Nanobody contacts with a Paracoccus Lon protease

The chemical problem at this site on the ATP-dependent Lon protease from Paracoccus was to cover a greasy patch while accommodating the charges around it. Aromatic and aliphatic side chains from helices and strands lay beside acidic and basic groups and a strand edge offering backbone hydrogen bonds. All structures and effects on binding described here were computed, and none was measured.

Target sequence: MTPEQYRQFQRGLDAIREAERGPTGDALASTPTLDLWRVLIDRRPYPMLVLWGEVSGHPKLGTDMITTSRLIALNRNAGWARSVSRWYKLGRPFAAFEADLASRMGQANAKPGSLVFHLPGFAAIDDAVALEQILADHIALMRRIGANHGID

Starting nanobody: QVQLVESGGGSVQAGGSLRLSCAASGNTSSIYGIGWFRQAPGKEREGVAALSWSGDLAYYADSVKGRFTVSLDNAKNTVYLQMNSLKPEDTALYYCAALLKGRGGFEALWSDPDYWGQGTQVTVSA

Here is the predicted structure of the unmutated complex.
């Protein structure tokens, strides 16, 4: 493990501990919002989950389409997610955005149309049960690797 | 300030193909996305296709879906509209338009973009 990989891994373990506690109200209030979001998985041999969507209120990016750092936790009911680097408030899931866009285009007398998503190298994970299991497996793997390298 | 220049228009027989280009210059780091619009004689301007500046999210009018594809070349700050299986009803003046970041999301790109090009003519003969 390179020094940079080591630091990145430590940030991941710290993010896991923070996600287990959940965000404070103050932390969440200053947090960027990710709208039209979707969970993606890298198809590489070492799977990495990320959140994709339109961020707003980001201290560096403003409003933009992004993929997050490695996704650690997603709490749909409480409306937040945690990546390695930060908390996000959750806006509309992608499917709800599609429905809302279709409705808004109809109200504006725009001709009907279709939304197409394409991000090479990633696949969407829309199944909530499968996603929960994949996240749990990734956390368990990160902890096992950390224990093997003496990282808590 | 963003400038947009369309190119690639021309005349083609029905069933043919054309590729339009929209080259962006100026403060391109401020762009959220690019939309393609068209206006035929005697008709209102209509949206055709739109693409986020990241290149991962596109929207197509149903009238062009499956025939037209929008794409981005980041190195050239250029958005392309590949038009295949062209029909006489695709004859129009085609415009590209840009939405800046901070003006809303993808919906605003389609409804109220910030900057417009001058247009390029596409003519499809029967």
């Amino acid at each position: 493990m390179t020094p940079e990989q080591y630091r990145q891994f430590q940030r991941g373990l710290d993010a896991i501990r923070e996600a287990e506690r959940g965000p404070t109200g103050d932390a969440l209030a200053s947090t960027p919002t990710l709208d039209l979001w979707r969970v993606l998985i890298d198809r590489r041999p070492y799977p990495m989950l990320v959140l994709w969507g339109e961020v707003s209120g980001h201290p560096k990016l403003g409003t933009d389409m992004i993929t997050t750092s490695r996704l650690i936790a997603l709490n749909r009911n409480a409306g937040w997610a945690r990546s390695v680097s930060r908390w996000y408030k959750l806006g509309r899931p992608f499917a709800a955005f599609e429905a809302d866009l279709a409705s808004r285009m109809g109200q504006a007398n725009a001709k009907p149309g279709s939304l197409v998503f394409h991000l090479p190298g990633f696949a969407a994970i829309d199944d909530a049960v499968a996603l929960e299991q994949i996240l749990a497996d990734h956390i368990a793997l990160m902890r096992r690797i950390g224990a093997n390298h003496g990282i808590d | 300030q963003v400038q947009l220049v369309e190119s690639g228009g021309g005349s083609v027989q029905a069933g043919g193909s054309l590729r339009l280009s929209c080259a962006a210059s100026g403060n391109t780091s401020s762009i959220y996305g690019i939309g393609w619009f068209r206006q035929a004689p005697g008709k209102e301007r209509e949206g055709v296709a739109a693409l986020s500046w990241s290149g991962d999210l596109a929207y197509y009018a149903d009238s062009v879906k499956g025939r037209f594809t929008v794409s981005l070349d980041n190195a050239k700050n250029t958005v392309y509209l590949q038009m295949n299986s062209l029909k006489p009803e695709d004859t129009a003046l085609y415009y590209c338009a840009a939405l800046l970041k901070g003006r809303g999301g993808f919906e605003a790109l389609w409804s109220d973009p910030d900057y417009w090009g001058q247009g390029t003519q596409v003519t499809v003969s029967a």

Numbering is sequential along each chain rather than by an antibody scheme, and all mutations were in the binder. Initially, the binder's CDR2 and adjoining framework paired with the backbone of target S114, V116 and H118, while CDR3 reached target L101, R104 and M105. Each mutant was built on, and compared with, the best design so far.

The first mutant combined G55K and F106Y. Binder G55 had grazed target H118, and F106 had rested on target L101 and L115. It scored below the starting design. The pose shifted, neither new residue held a steady contact, and binder E107 lost its packing against target L101 and R104. A hydroxyl may have been unwelcome on that greasy surface, though the lysine could also have been responsible.

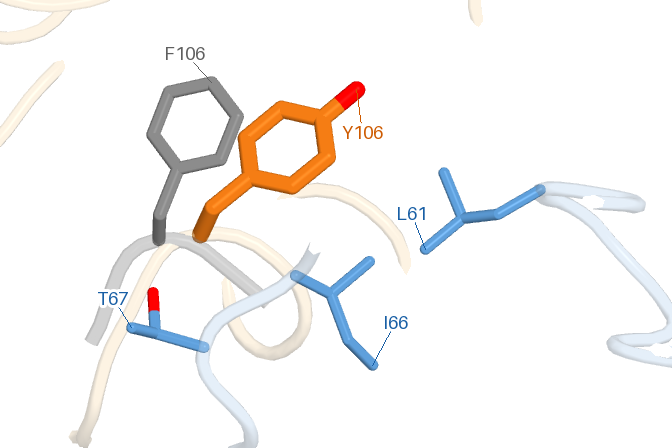
F106Y near target L61, I66 and T67, with the old binder laid onto the new pose; close-ups show old side chains in gray, new ones in orange and target residues in blue. Throughout, dashed lines are the polar contacts of just the one model drawn; only those that persist from model to model count as bonds in the text.

D56G, L57F and E107L were tried together. Binder D56 had hydrogen-bonded to target W52 and H118, L57 had nestled among target W52, F94, L115 and F117, and E107 had formed a salt bridge with target R104. The mutant scored far below the start and could not be placed reliably. Losing polar anchors while enlarging an enclosed side chain may have been too disruptive.

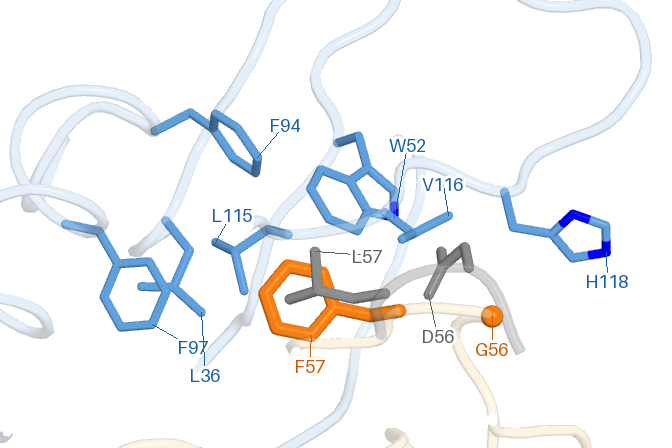
L57F and D56G with target W52, F94, L115 and H118.

Y59W enlarged a tyrosine that lay against target L101, M105 and G113 through L115, and G102P replaced a glycine that brushed target T63. This pair came out far below the start, with its position uncertain. The indole may have been too bulky, or proline may have restricted CDR3.

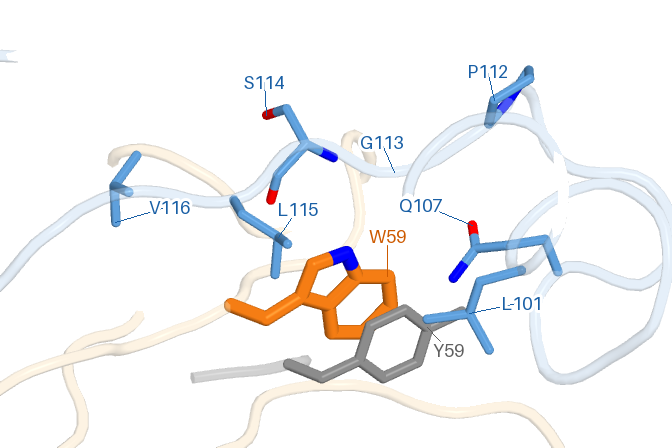
Y59W with target L101, G113, S114 and L115.

G104I added a side chain where there had been no steady contact, while F106V shortened the residue touching target L101 and L115. The result fell far below the start, without a dependable binding mode. Both new residues branch close to the backbone, which might have distorted the loop.

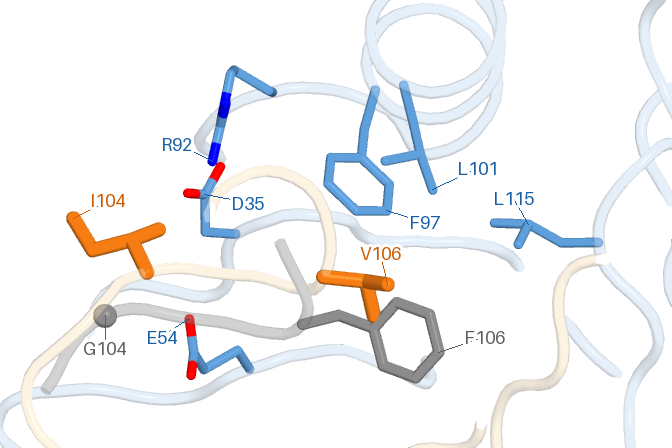
F106V and G104I with target F97, L101 and L115.

L57I reshaped the leucine beside target W52 and F94, K101M removed the charge paired with target D64, and G105R replaced a glycine with no lasting contact. Together they scored far below the start. The pose was unresolved, so the lost salt bridge was only one plausible cause.

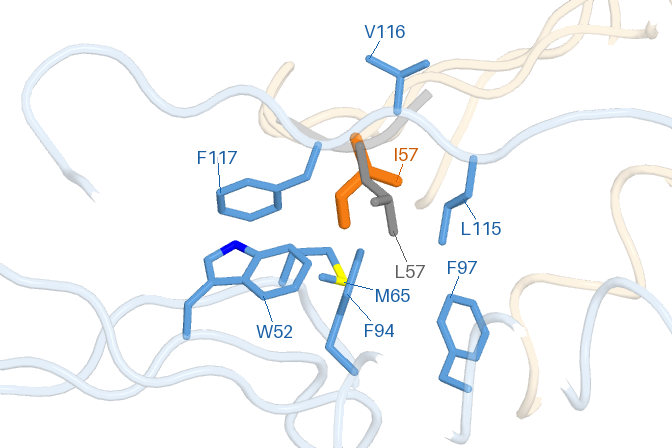
L57I, laid onto the earlier design's pose, with target W52, F94, L115 and F117.

Next came S52R, Y59D and G102L. Binder S52 had no steady partner, Y59 covered target L101, M105 and L115, and G102 lay lightly against target T63. This mutant also landed far below the start and had no trustworthy placement. Aspartate probably offered a poor substitute for a ring on nonpolar side chains.

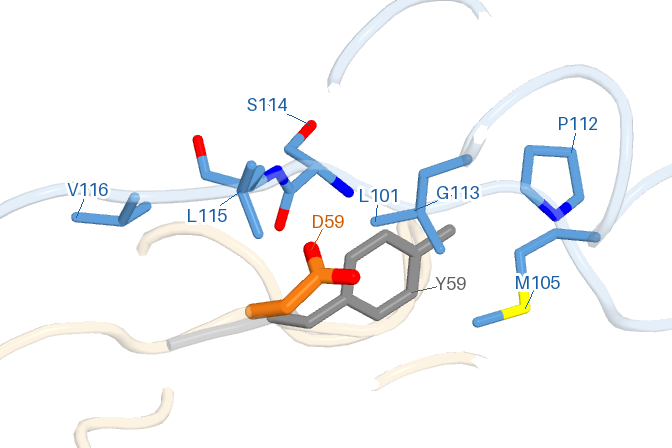
Y59D, laid onto the earlier design's pose, with target L101, M105 and L115.

Y59D was then combined with Y32S and G105A. Besides the Y59 contacts, this put in play Y32's hydrogen bond to target E54 and its packing against target M65; G105 had no regular contact. The design scored far below the start, and its docking was uncertain. Removing both rings likely sacrificed too much contact surface.

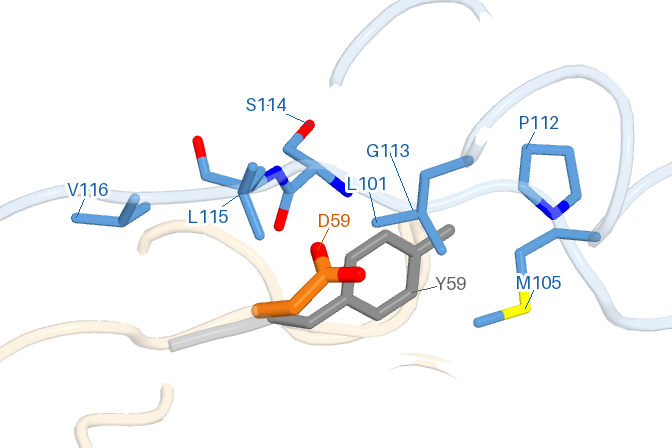
Y59D, overlaid on the earlier design's pose, near target L101, M105, S114 and L115.

Y32F removed the hydroxyl from the residue bonded to target E54, and F106I replaced the ring on target L101 and L115. Again the mutant scored far below the start. No convincing pose emerged, and either the missing hydroxyl or isoleucine's shape might have mattered.

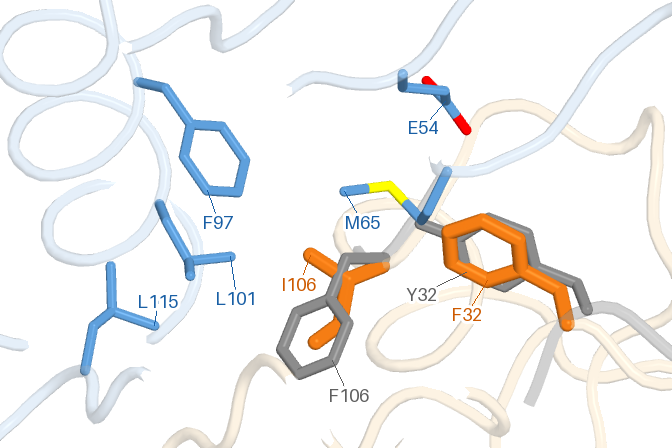
F106I and Y32F with target E54, M65, L101 and L115.

G104R and F106L changed a glycine without steady contacts and the phenylalanine on target L101 and L115. This mutant scored above the start and became the best design so far. The new arginine only skimmed target T63, but the backbones of binder L106 and G102 now hydrogen-bonded to target E54 and T63, respectively. Binder Y32 gained contact with target D64, while Y59 and D62 lost bonds to target G113 and P112. CDR3 appeared to have settled differently, although neither mutation could be credited alone.

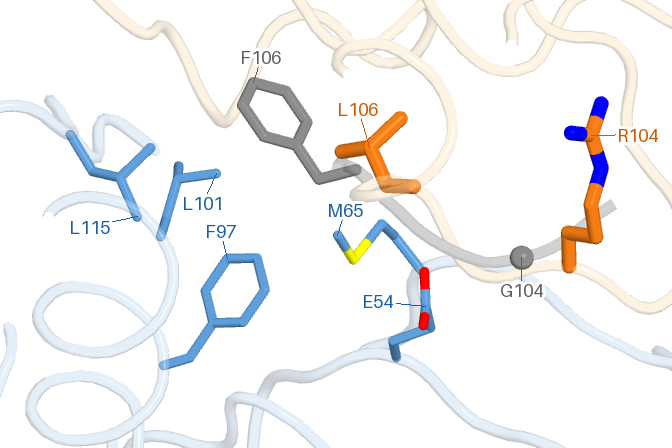
F106L and G104R with target E54, F97, L101 and L115.

On this new background, L57Q, G102Q and R104H altered the leucine against target W52, F94 and L115, the glycine bonded to target T63, and the arginine grazing that threonine. They scored far below the best design so far and left the pose in doubt. A polar amide among hydrophobic residues was one likely cost.

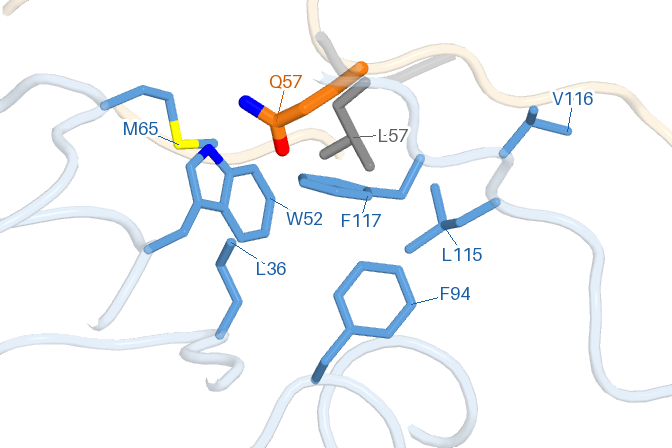
L57Q, laid onto the earlier design's pose, with target W52, F94 and L115.

Y32K replaced the tyrosine contacting target E54, D64 and M65, and K101R exchanged the lysine salt-bridged to target D64. The pair scored far below the best design so far, with no reliable placement. Positive charge suited these acids in principle, so side-chain shape may have mattered too.

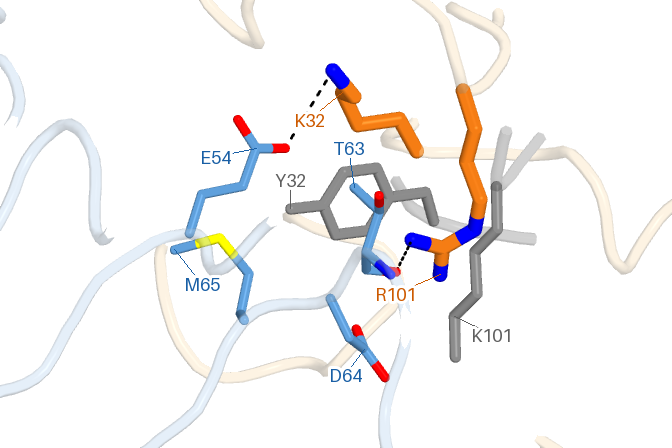
Y32K and K101R with target E54, D64 and M65.

D56G and L57F returned alongside S111L. Binder D56 had bonded to target W52 and H118, L57 had touched target W52, F94 and L115, and S111 had no steady partner. The mutant scored far below the best design so far. G56 kept the backbone bond to target H118, F57 kept the leucine's partners, and L111 just reached target R104. The lost hydrogen bond and packing between position 56 and target W52 offered the clearest possible explanation.

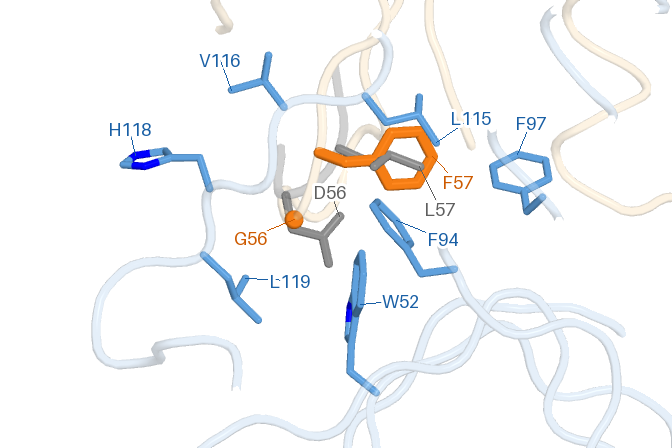
L57F and D56G with target W52, F94, L115 and H118.

G102R and G105F put large side chains on two glycines, the first bonded through its backbone to target T63 and the second skimming target E54 and T63. The outcome was far below the best design so far, and the complex was poorly defined. The loop may have needed glycine's small size or flexibility.

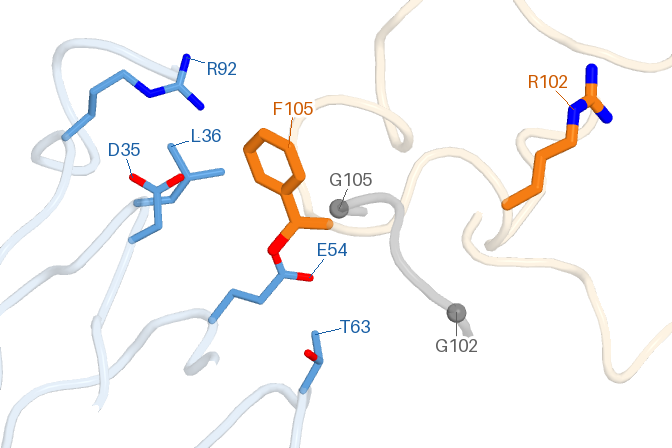
G105F and G102R with target L36, E54, T63 and R92.

Y59E, G105W and L106I changed the ring on target L101, S114 and L115, the glycine near target E54 and T63, and the leucine whose backbone bonded to target E54. This combination scored far below the best design so far and yielded no credible pose. Charge on a greasy surface and crowding in CDR3 were both possible causes.

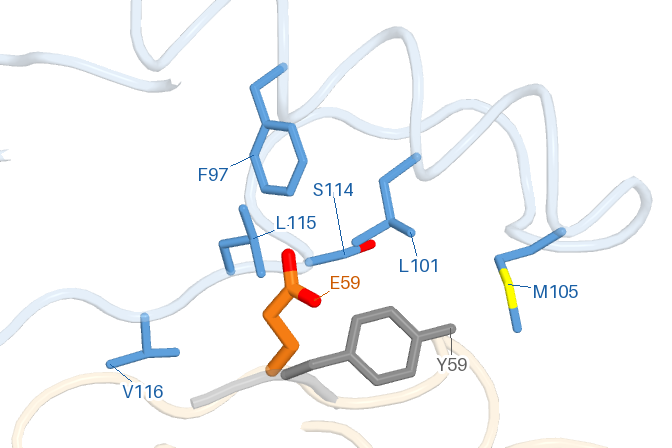
Y59E, laid onto the earlier design's pose, with target F97, L101 and L115.

S52L, E107F and W110L followed. Binder S52 had no steady contact, E107 now touched target F97 and formed salt bridges with target R92 and R104, and W110 lay on target L101 and M105. The mutant scored above the best design so far and replaced it. L52 reached target M65, F107 lay against target L101 and R104, and L110 kept the tryptophan's partners. Binder D62 and K65 gained hydrogen bonds with target Q107 and P112, respectively. Added nonpolar contact may have outweighed the lost salt bridges, but no mutation was tested alone.

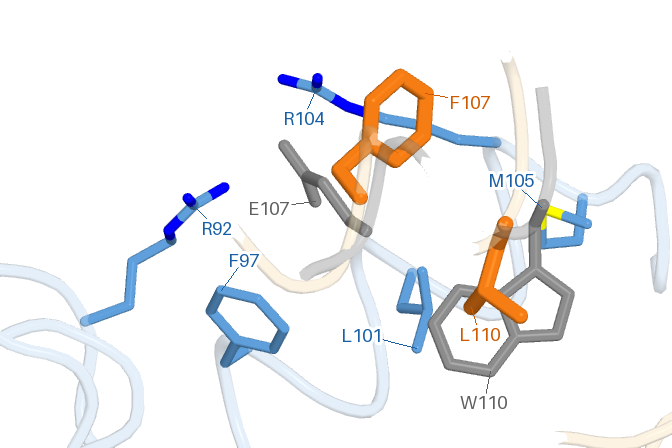
E107F and W110L with target R92, F97, L101, R104 and M105.

L52K, D56G and L110M altered the leucine on target M65, the aspartate contacting target W52, H118 and L119, and the leucine on target L101 and M105. They scored far below the best design so far. Yet K52 added a salt bridge to target D64, and M110 also reached target L115. G56 retained only its backbone bond to target H118, while binder Y32 lost its bond to target E54 and L57 lost touch with target F94. Those losses apparently outweighed the gains.

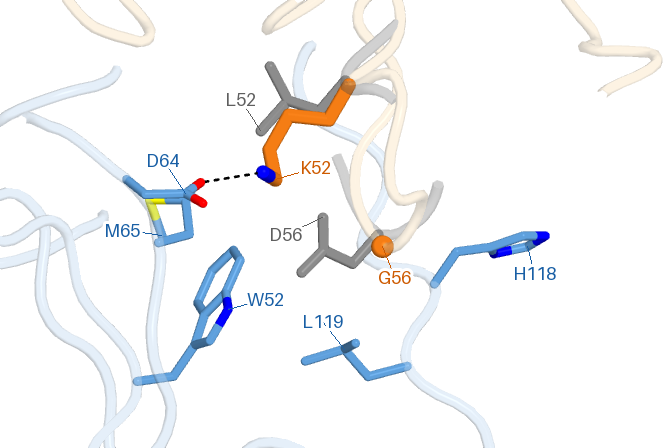
D56G and L52K with target W52, D64, M65, H118 and L119.

L52Y, L106R and F107Y introduced polar groups where the binder had touched target M65, F97, and L101 and R104, respectively. The mutant scored far below the best design so far and could not be positioned with confidence. These largely nonpolar contacts may have had little room for charge or hydroxyls.

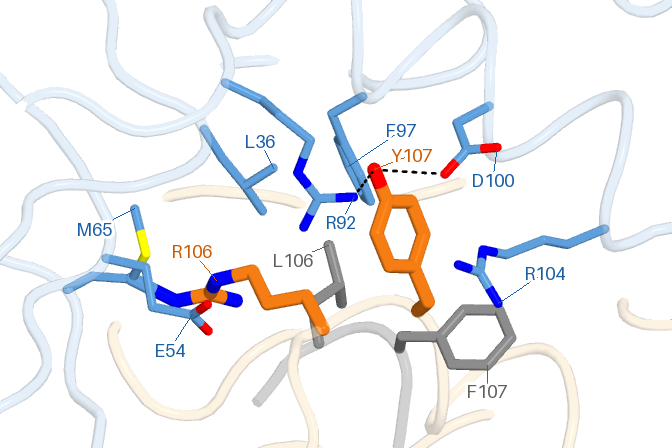
F107Y and L106R with target E54, R92, F97 and R104.

The best design overall carried S52L, G104R, F106L, E107F and W110L. It scored far above the start, with a confidently predicted interface.

Final nanobody: QVQLVESGGGSVQAGGSLRLSCAASGNTSSIYGIGWFRQAPGKEREGVAALLWSGDLAYYADSVKGRFTVSLDNAKNTVYLQMNSLKPEDTALYYCAALLKGRRGLFALLSDPDYWGQGTQVTVSA

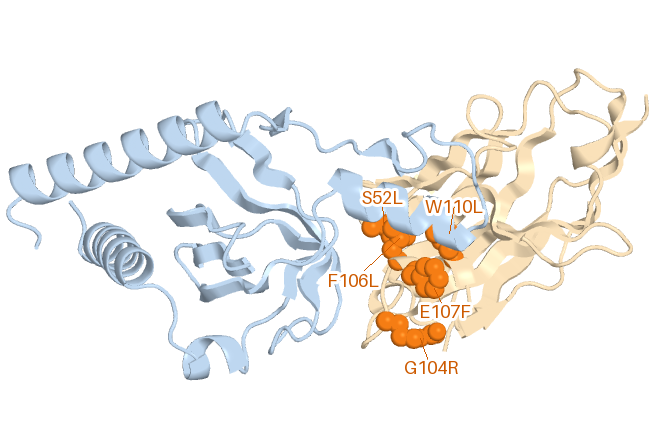
The final complex, with the target pale blue, the binder pale orange and side chains that differ from the start as orange spheres.

The predictions favored a binder that kept its backbone pairing with target S114, V116 and H118, with aspartate at binder position 56 against target W52, leucine at 57 among target W52, F94, L115 and F117, and tyrosine at 59 over target L101, M105 and L115. At the acidic edge, they favored binder Y32 bonded to target E54 and K101 paired with target D64. Nonpolar side chains completed the interface: leucine at 52 on target M65, leucine at 106 on target F97, phenylalanine at 107 on target L101 and R104, and leucine at 110 on target L101 and M105. Binder R104 was carried along without a clear contact role.

The predictions disfavored mutants that removed the D56 side chain, put acids at 59, replaced the glycines at 102 or 105, or placed polar or beta-branched residues at 57 or 106. Because every mutant combined mutations, these preferences remained inferences about individual positions.